Tuning a minibinder against a Protofrankia repressor-like protein

The starting design was a 67-residue minibinder of three helices, set against a Protofrankia protein that contains a tetracycline repressor-like C-terminal domain. All structures and binding effects described here came from computation rather than experiment.

Target sequence: MQHFGSKEALFQAASAIDFDLAGCLPGPPDELGGRVLSYLLQQLDKQPDAMLATLRSMLTHEQAAEAVRYAFLDDGAVKIAGALDGDEAALRSGLICTLLVGLIVTRHLLKIDEVEQASPERLIALLEPCLLPLLRGDNTPAAVGSG

Starting binder: MRRSRFRREVRRLRRKLDRYMRRHGFSRNERDFIMELFRVRARDAADGGSSTSRRQLRAIKRVVDAA

A model of the two together, with the target as the first chain:
Amino acid sequence: MQHFGSKEALFQAASAIDFDLAGCLPGPPDELGGRVLSYLLQQLDKQPDAMLATLRSMLTHEQAAEAVRYAFLDDGAVKIAGALDGDEAALRSGLICTLLVGLIVTRHLLKIDEVEQASPERLIALLEPCLLPLLRGDNTPAAVGSG
Amino acid sequence: MRRSRFRREVRRLRRKLDRYMRRHGFSRNERDFIMELFRVRARDAADGGSSTSRRQLRAIKRVVDAA
Repeated sequence: MQHFGSKEALFQAASAIDFDLAGCLPGPPDELGGRVLSYLLQQLDKQPDAMLATLRSMLTHEQAAEAVRYAFLDDGAVKIAGALDGDEAALRSGLICTLLVGLIVTRHLLKIDEVEQASPERLIALLEPCLLPLLRGDNTPAAVGSG
Repeated sequence: MRRSRFRREVRRLRRKLDRYMRRHGFSRNERDFIMELFRVRARDAADGGSSTSRRQLRAIKRVVDAA
């Protein structure tokens, strides 16, 4: 029994990313991407400092990286995958979350001028169509399982 | 009254958190990171009454009090 459990518990409590996609899941399937993007952008505008601090620290602190991985991959992507049909739902969901993390990084950490200055509505309008193939699975290669 | 009681509770928790981290071998960088997050959550809970931030502060409290 190691005290790393106690240290781990504190890191989880303090570095938890307040990002729960459960409320986004109900609704028309084709609009799921828009709901997720809207939720993400709204959360960042309301409480950016704690999430951004954890994201900045993920490159230098293993526990911060674990919190980011949990929020977007072990929890977020799993919830999205449960709402998807078709092959490779877990991979497609992880790629959707890749776009979400990339948006956070470019808009709030790197602060690329065009991305930072764009309205949330414009970002959703441009990004939502990009998510549809991943949500529908239309572009998933049919022969992936063959080898 | 609620605001002053909350501020006293936050200060008490901050001291417990600092002692907990030093006792459990957190490095200085780890302590600074955790303390930064704690301050952000305390500010959010005070200013807007954020239930999420209050819940997260209680989770921290449960960890440091259980040790």

The binder's first helix and the following loop gathered around target L10. Its second helix ran across target F11 and A14 toward D49, with binder E30 forming a salt bridge to target K7, and its third lay along target A9, A13 and D18. Each mutant was compared with the parent, the top-ranked design at that point. Swaps always refer to binder residues.

The first mutant was R41H/G48Y/T52F. R41 had hydrogen-bonded to the backbone of target A14 and A16, G48 had no lasting contact, and T52 touched target D18. Predicted binding was stronger, and this became the parent. H41 kept the bond to A14, Y48 reached target P48, and F52 spread across target A16, I17 and D18. The added rings probably buried more surface, though the three swaps shared the credit.

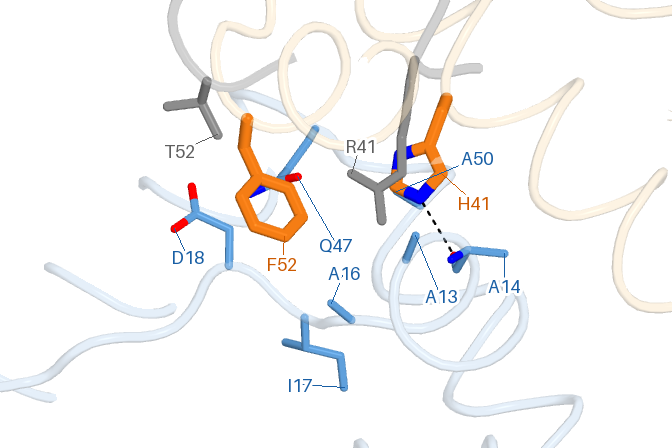
R41H and T52F near target A14, A16, I17 and D18, with old side chains gray, new ones orange and target residues blue. In every panel, a dashed line is a polar contact in that particular model; the text counts only contacts that most of the models share.

In N29S/L37Y/F52Y, N29 had hydrogen-bonded to target H61, L37 rested on target A14, S15 and A53, and F52 covered the target's A16–D18 loop. The mutant ranked far lower. S29 lost its contact, while both tyrosines kept theirs and added hydrogen bonds. Burying their hydroxyls may have been costly, but the contacts alone did not explain the drop.

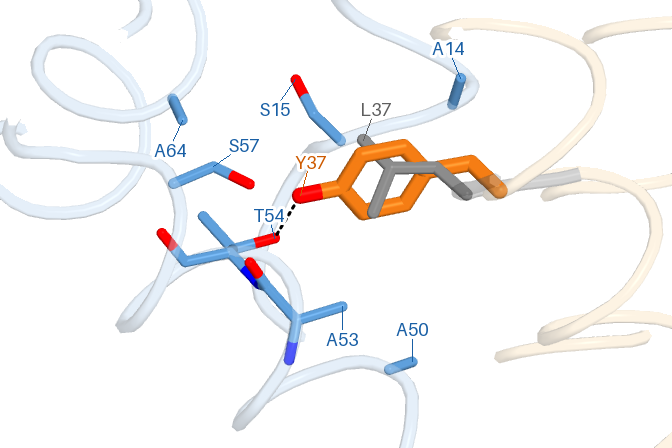
L37Y beside target A14, S15, A53 and T54.

L17A/F52E/Q56R changed a leucine touching target L10, the ring on the target loop, and a glutamine bonded to the backbone of target A13. The combination was predicted to be strongly deleterious. R56 preserved the bond, but binder A17 and E52 lost touch with the target. Less hydrophobic contact, and an acid placed near target D18, were plausible causes.

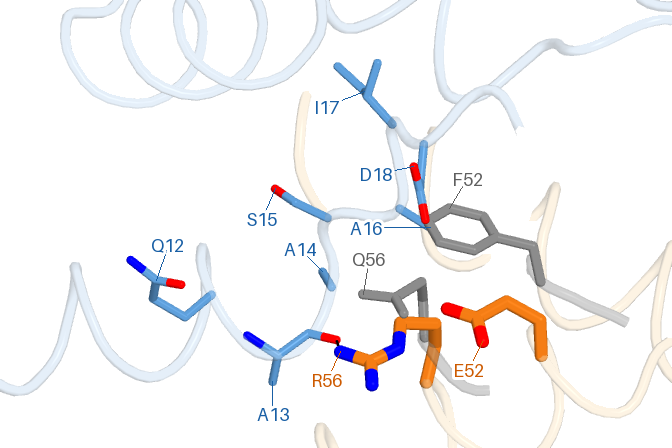
Q56R and F52E near target A13, A16, I17 and D18.

L17A/Y20F/F52A/Q56R revisited those positions and also changed Y20, which hydrogen-bonded to target S6 and touched L10. It ranked lower than the parent. Binder A17 again fell short of the target, F20 could not form the hydrogen bond, and A52 reached only target D18. A new salt bridge from binder R55 to D18 apparently did not repay these losses.

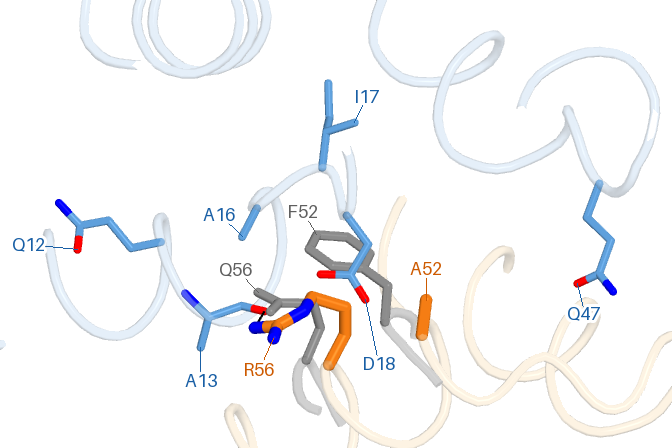
Q56R and F52A with target A13, A16, I17 and D18.

Next came M21F/L37F/V40N/F52N. M21 had touched target L10, L37 lay against target A14, S15 and A53, V40 met target D49, A50 and A53, and F52 sat on the loop. Predicted binding was weaker. The new phenylalanines maintained the old contacts, but N40 retained only D49, and N52 traded target A16 and I17 for a hydrogen bond to target Q47. The polar side chains may have been poor substitutes on these greasy patches.

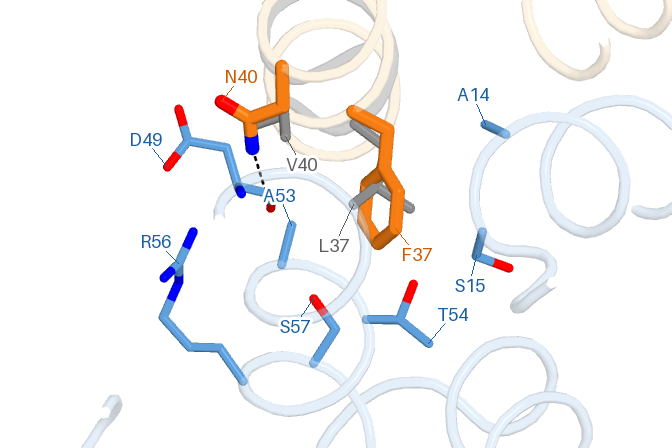
L37F and V40N among target A14, D49, A53 and T54.

L17I/E30R/F33M/F52Y altered the contact with target L10, the salt bridge to target K7, the ring on the loop, and F33, which nestled among target F11, S57, H61 and A64. This mutant ranked far lower, and its placement was too uncertain to read contacts from. An arginine facing K7 could have been repelled, but that remained a guess.

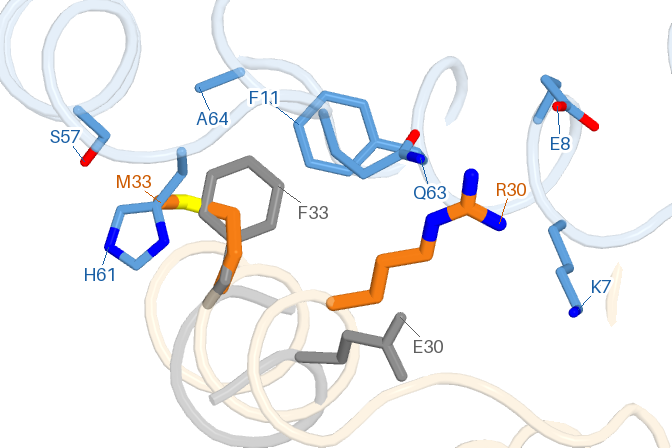
F33M and E30R with target K7, F11, S57 and H61.

In F33A/L37M/Q56L/V63A, the old residues had filled the site by target F11, touched target A14, bonded to target A13, and rested on target A9 and L10, respectively. Predicted binding fell sharply. Although M37 reached more of the target, A33 kept only target H61, L56 lost the hydrogen bond, and A63 just grazed L10. The two alanines probably left gaps.

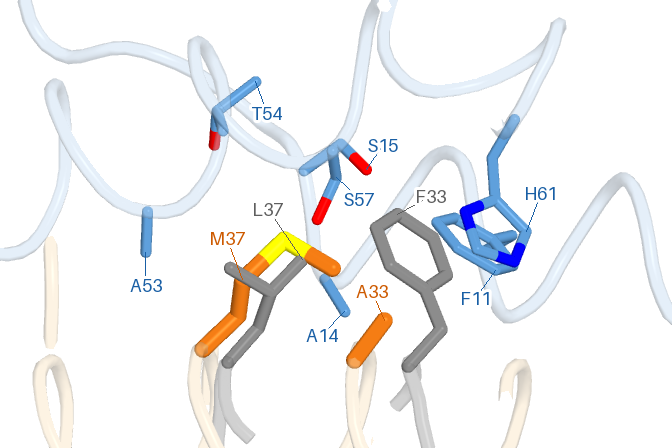
L37M and F33A near target F11, A14, T54 and H61.

V40A trimmed a valine that touched target D49, A50 and A53. The swap was predicted to be beneficial and was carried forward. A40 gave up A53, but binder E36 gained a salt bridge to target R56, while binder H41 reached target A50 and binder D44 reached target P48. The smaller side chain likely let the second helix settle closer.

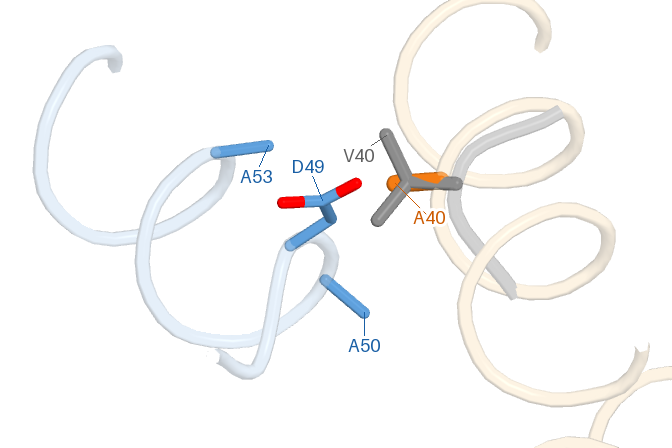
V40A facing target D49, A50 and A53.

Q56I replaced the glutamine bonded to the backbone of target A13. The mutant ranked lower. I56 still touched A13, but its side chain could not hydrogen-bond, suggesting that a donor was useful here.

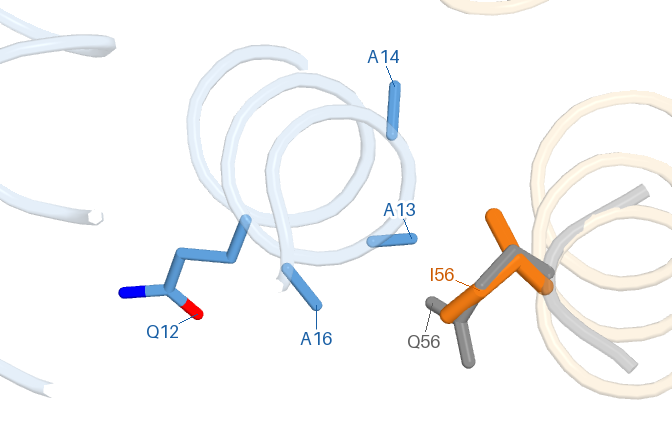
Q56I beside target A13 and A14.

Y20F/H41Y/D44E/Y48G followed. Y20 had bonded to target S6, H41 to the backbone of target A14, and D44 to the backbone of target D49 and A50, while Y48 brushed target K46 and Q47. Predicted binding was much weaker. Y41 and E44 kept the backbone bonds, but F20 lost its hydrogen bond and G48 made no lasting contact. Glycine may also have loosened the helix, though no single cause stood out.

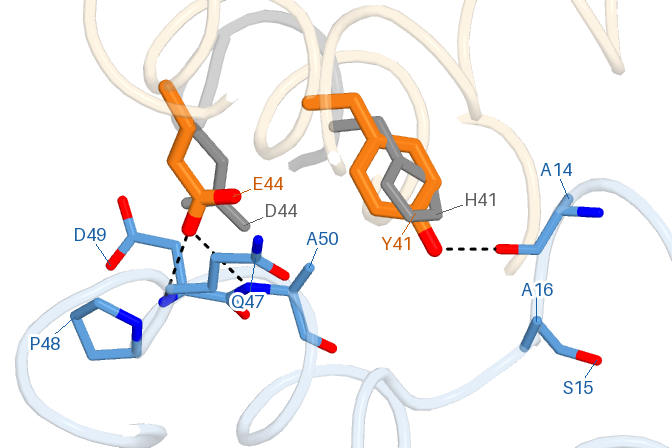
D44E and H41Y near target A14, Q47, D49 and A50.

F52M exchanged only the ring covering target A16, I17 and D18. This was predicted to be strongly deleterious. M52 touched D18 alone, so hydrophobicity was seemingly not enough, and the loop appeared to favor phenylalanine's broad, flat face.

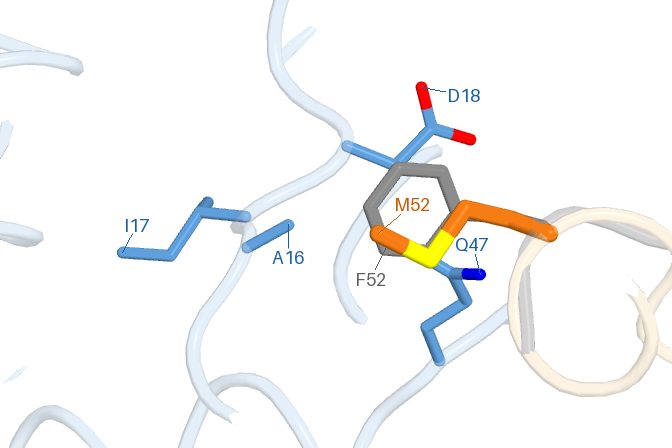
F52M at target A16, I17 and D18.

F26Y added a hydroxyl to a ring lying against target K7, L10 and F11. The swap was predicted to be about neutral, and the parent was retained. Y26 made the same contacts, presumably with room for its hydroxyl. Binder Y20 lost its bond to target S6, hinting that this bond mattered little.

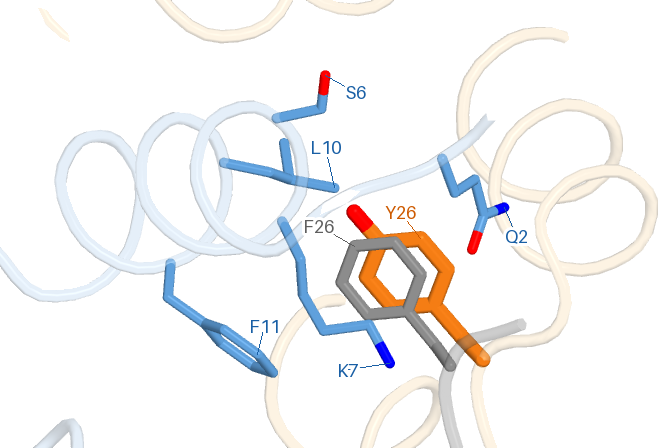
F26Y against target K7, L10 and F11.

E36L/H41F/F52H changed the residues responsible for the salt bridge to target R56, the backbone bond to target A14, and coverage of the loop. It ranked far below the parent. L36 and F41 touched target alanines but lost those polar interactions, and H52 left the loop for target Q47. Any of these losses could have contributed.

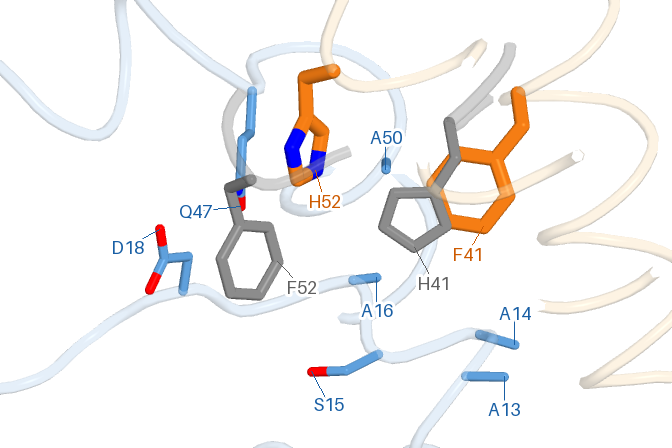
H41F and F52H near target A14, A16, Q47 and A50.

F33H swapped the ring seated among target F11, S57, H61 and A64. Predicted binding weakened greatly. H33 held on to H61 only, probably because the smaller, more polar ring could not fill the site.

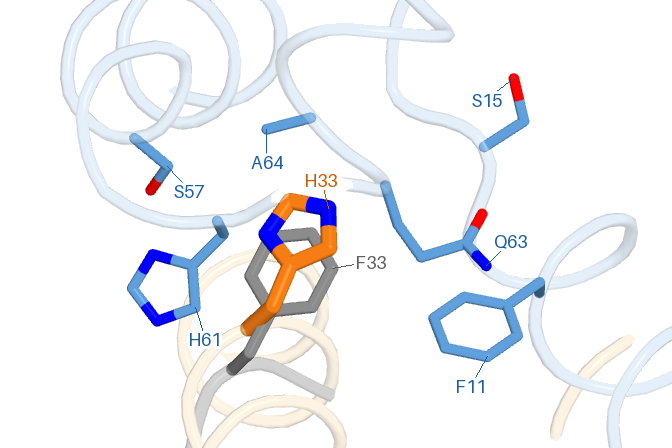
F33H with target F11, S57, H61 and A64.

R14K/F33Y/D47R/V63I changed that same ring, along with V63, which touched target A9 and L10, and R14 and D47, which had no lasting contacts. The mutant ranked higher and became the parent. Y33 kept the phenylalanine's contacts and hydrogen-bonded to target S15 and the backbone of target A64. R47 formed a salt bridge with target D49 and bonded to the backbone of target Q47. I63 matched the valine's contacts, and K14 stayed off the interface. Y33 and R47 were the likeliest contributors, though neither was tested alone.

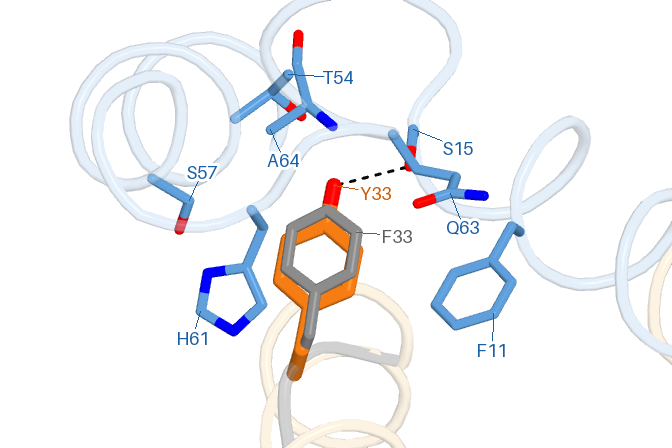
F33Y among target F11, S15, S57, H61 and A64.

In E36W/R43A/Y48G, E36 had paired with target R56, R43 with target D49, and Y48 had lain against target K46 and P48. The combination was predicted to be highly deleterious. W36 leaned on target A53 and R56, A43 scarcely reached D49, and G48 lost contact. The tryptophan's bulk seemingly could not replace the salt bridges and the tyrosine.

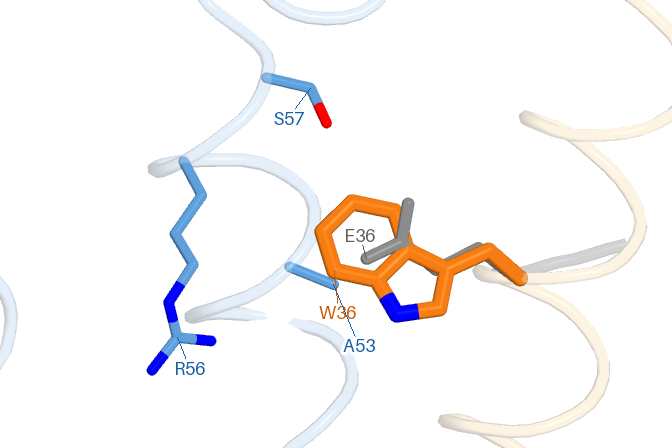
E36W beside target A53, R56 and S57.

The best design carried R14K/F33Y/V40A/R41H/D47R/G48Y/T52F/V63I. It ranked far above the start, with a confidently predicted interface.

Final binder: MRRSRFRREVRRLKRKLDRYMRRHGFSRNERDYIMELFRAHARDAARYGSSFSRRQLRAIKRIVDAA

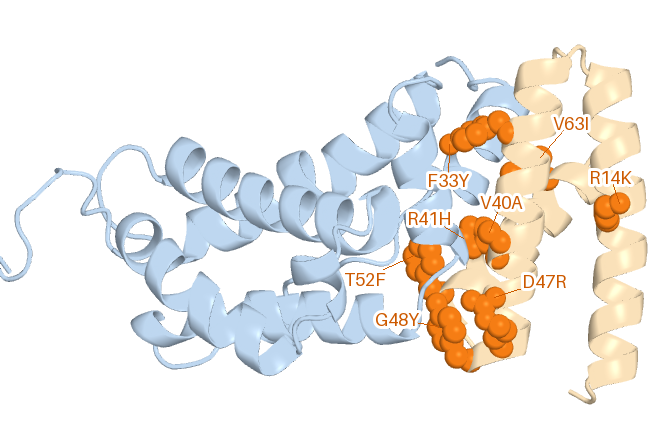
The final complex, with the target pale blue, the binder pale orange and side chains that differ from the start as orange spheres.

For this target, the predictions favored a hydrophobic cluster around L10 and F11, supplied by binder L17, M21, F26, I34, I60 and I63, with binder L37 on target A14. Single swaps gave the clearest evidence: phenylalanine at binder position 52 for the target's A16–D18 loop, a large aromatic at 33, a small residue at 40, and a hydrogen-bond donor at 56. Position 26 accepted phenylalanine or tyrosine.

Less directly, the predictions favored tyrosine at binder positions 33 and 48, and H41 and D44 bonding to the target backbone. They also favored complementary charges: binder E30 and E36 opposite target K7 and R56, and binder R43 and R47 opposite target D49. They argued against shrinking the rings at 33 and 52, crowding position 40, or trading salt bridges and backbone hydrogen bonds for hydrophobic bulk.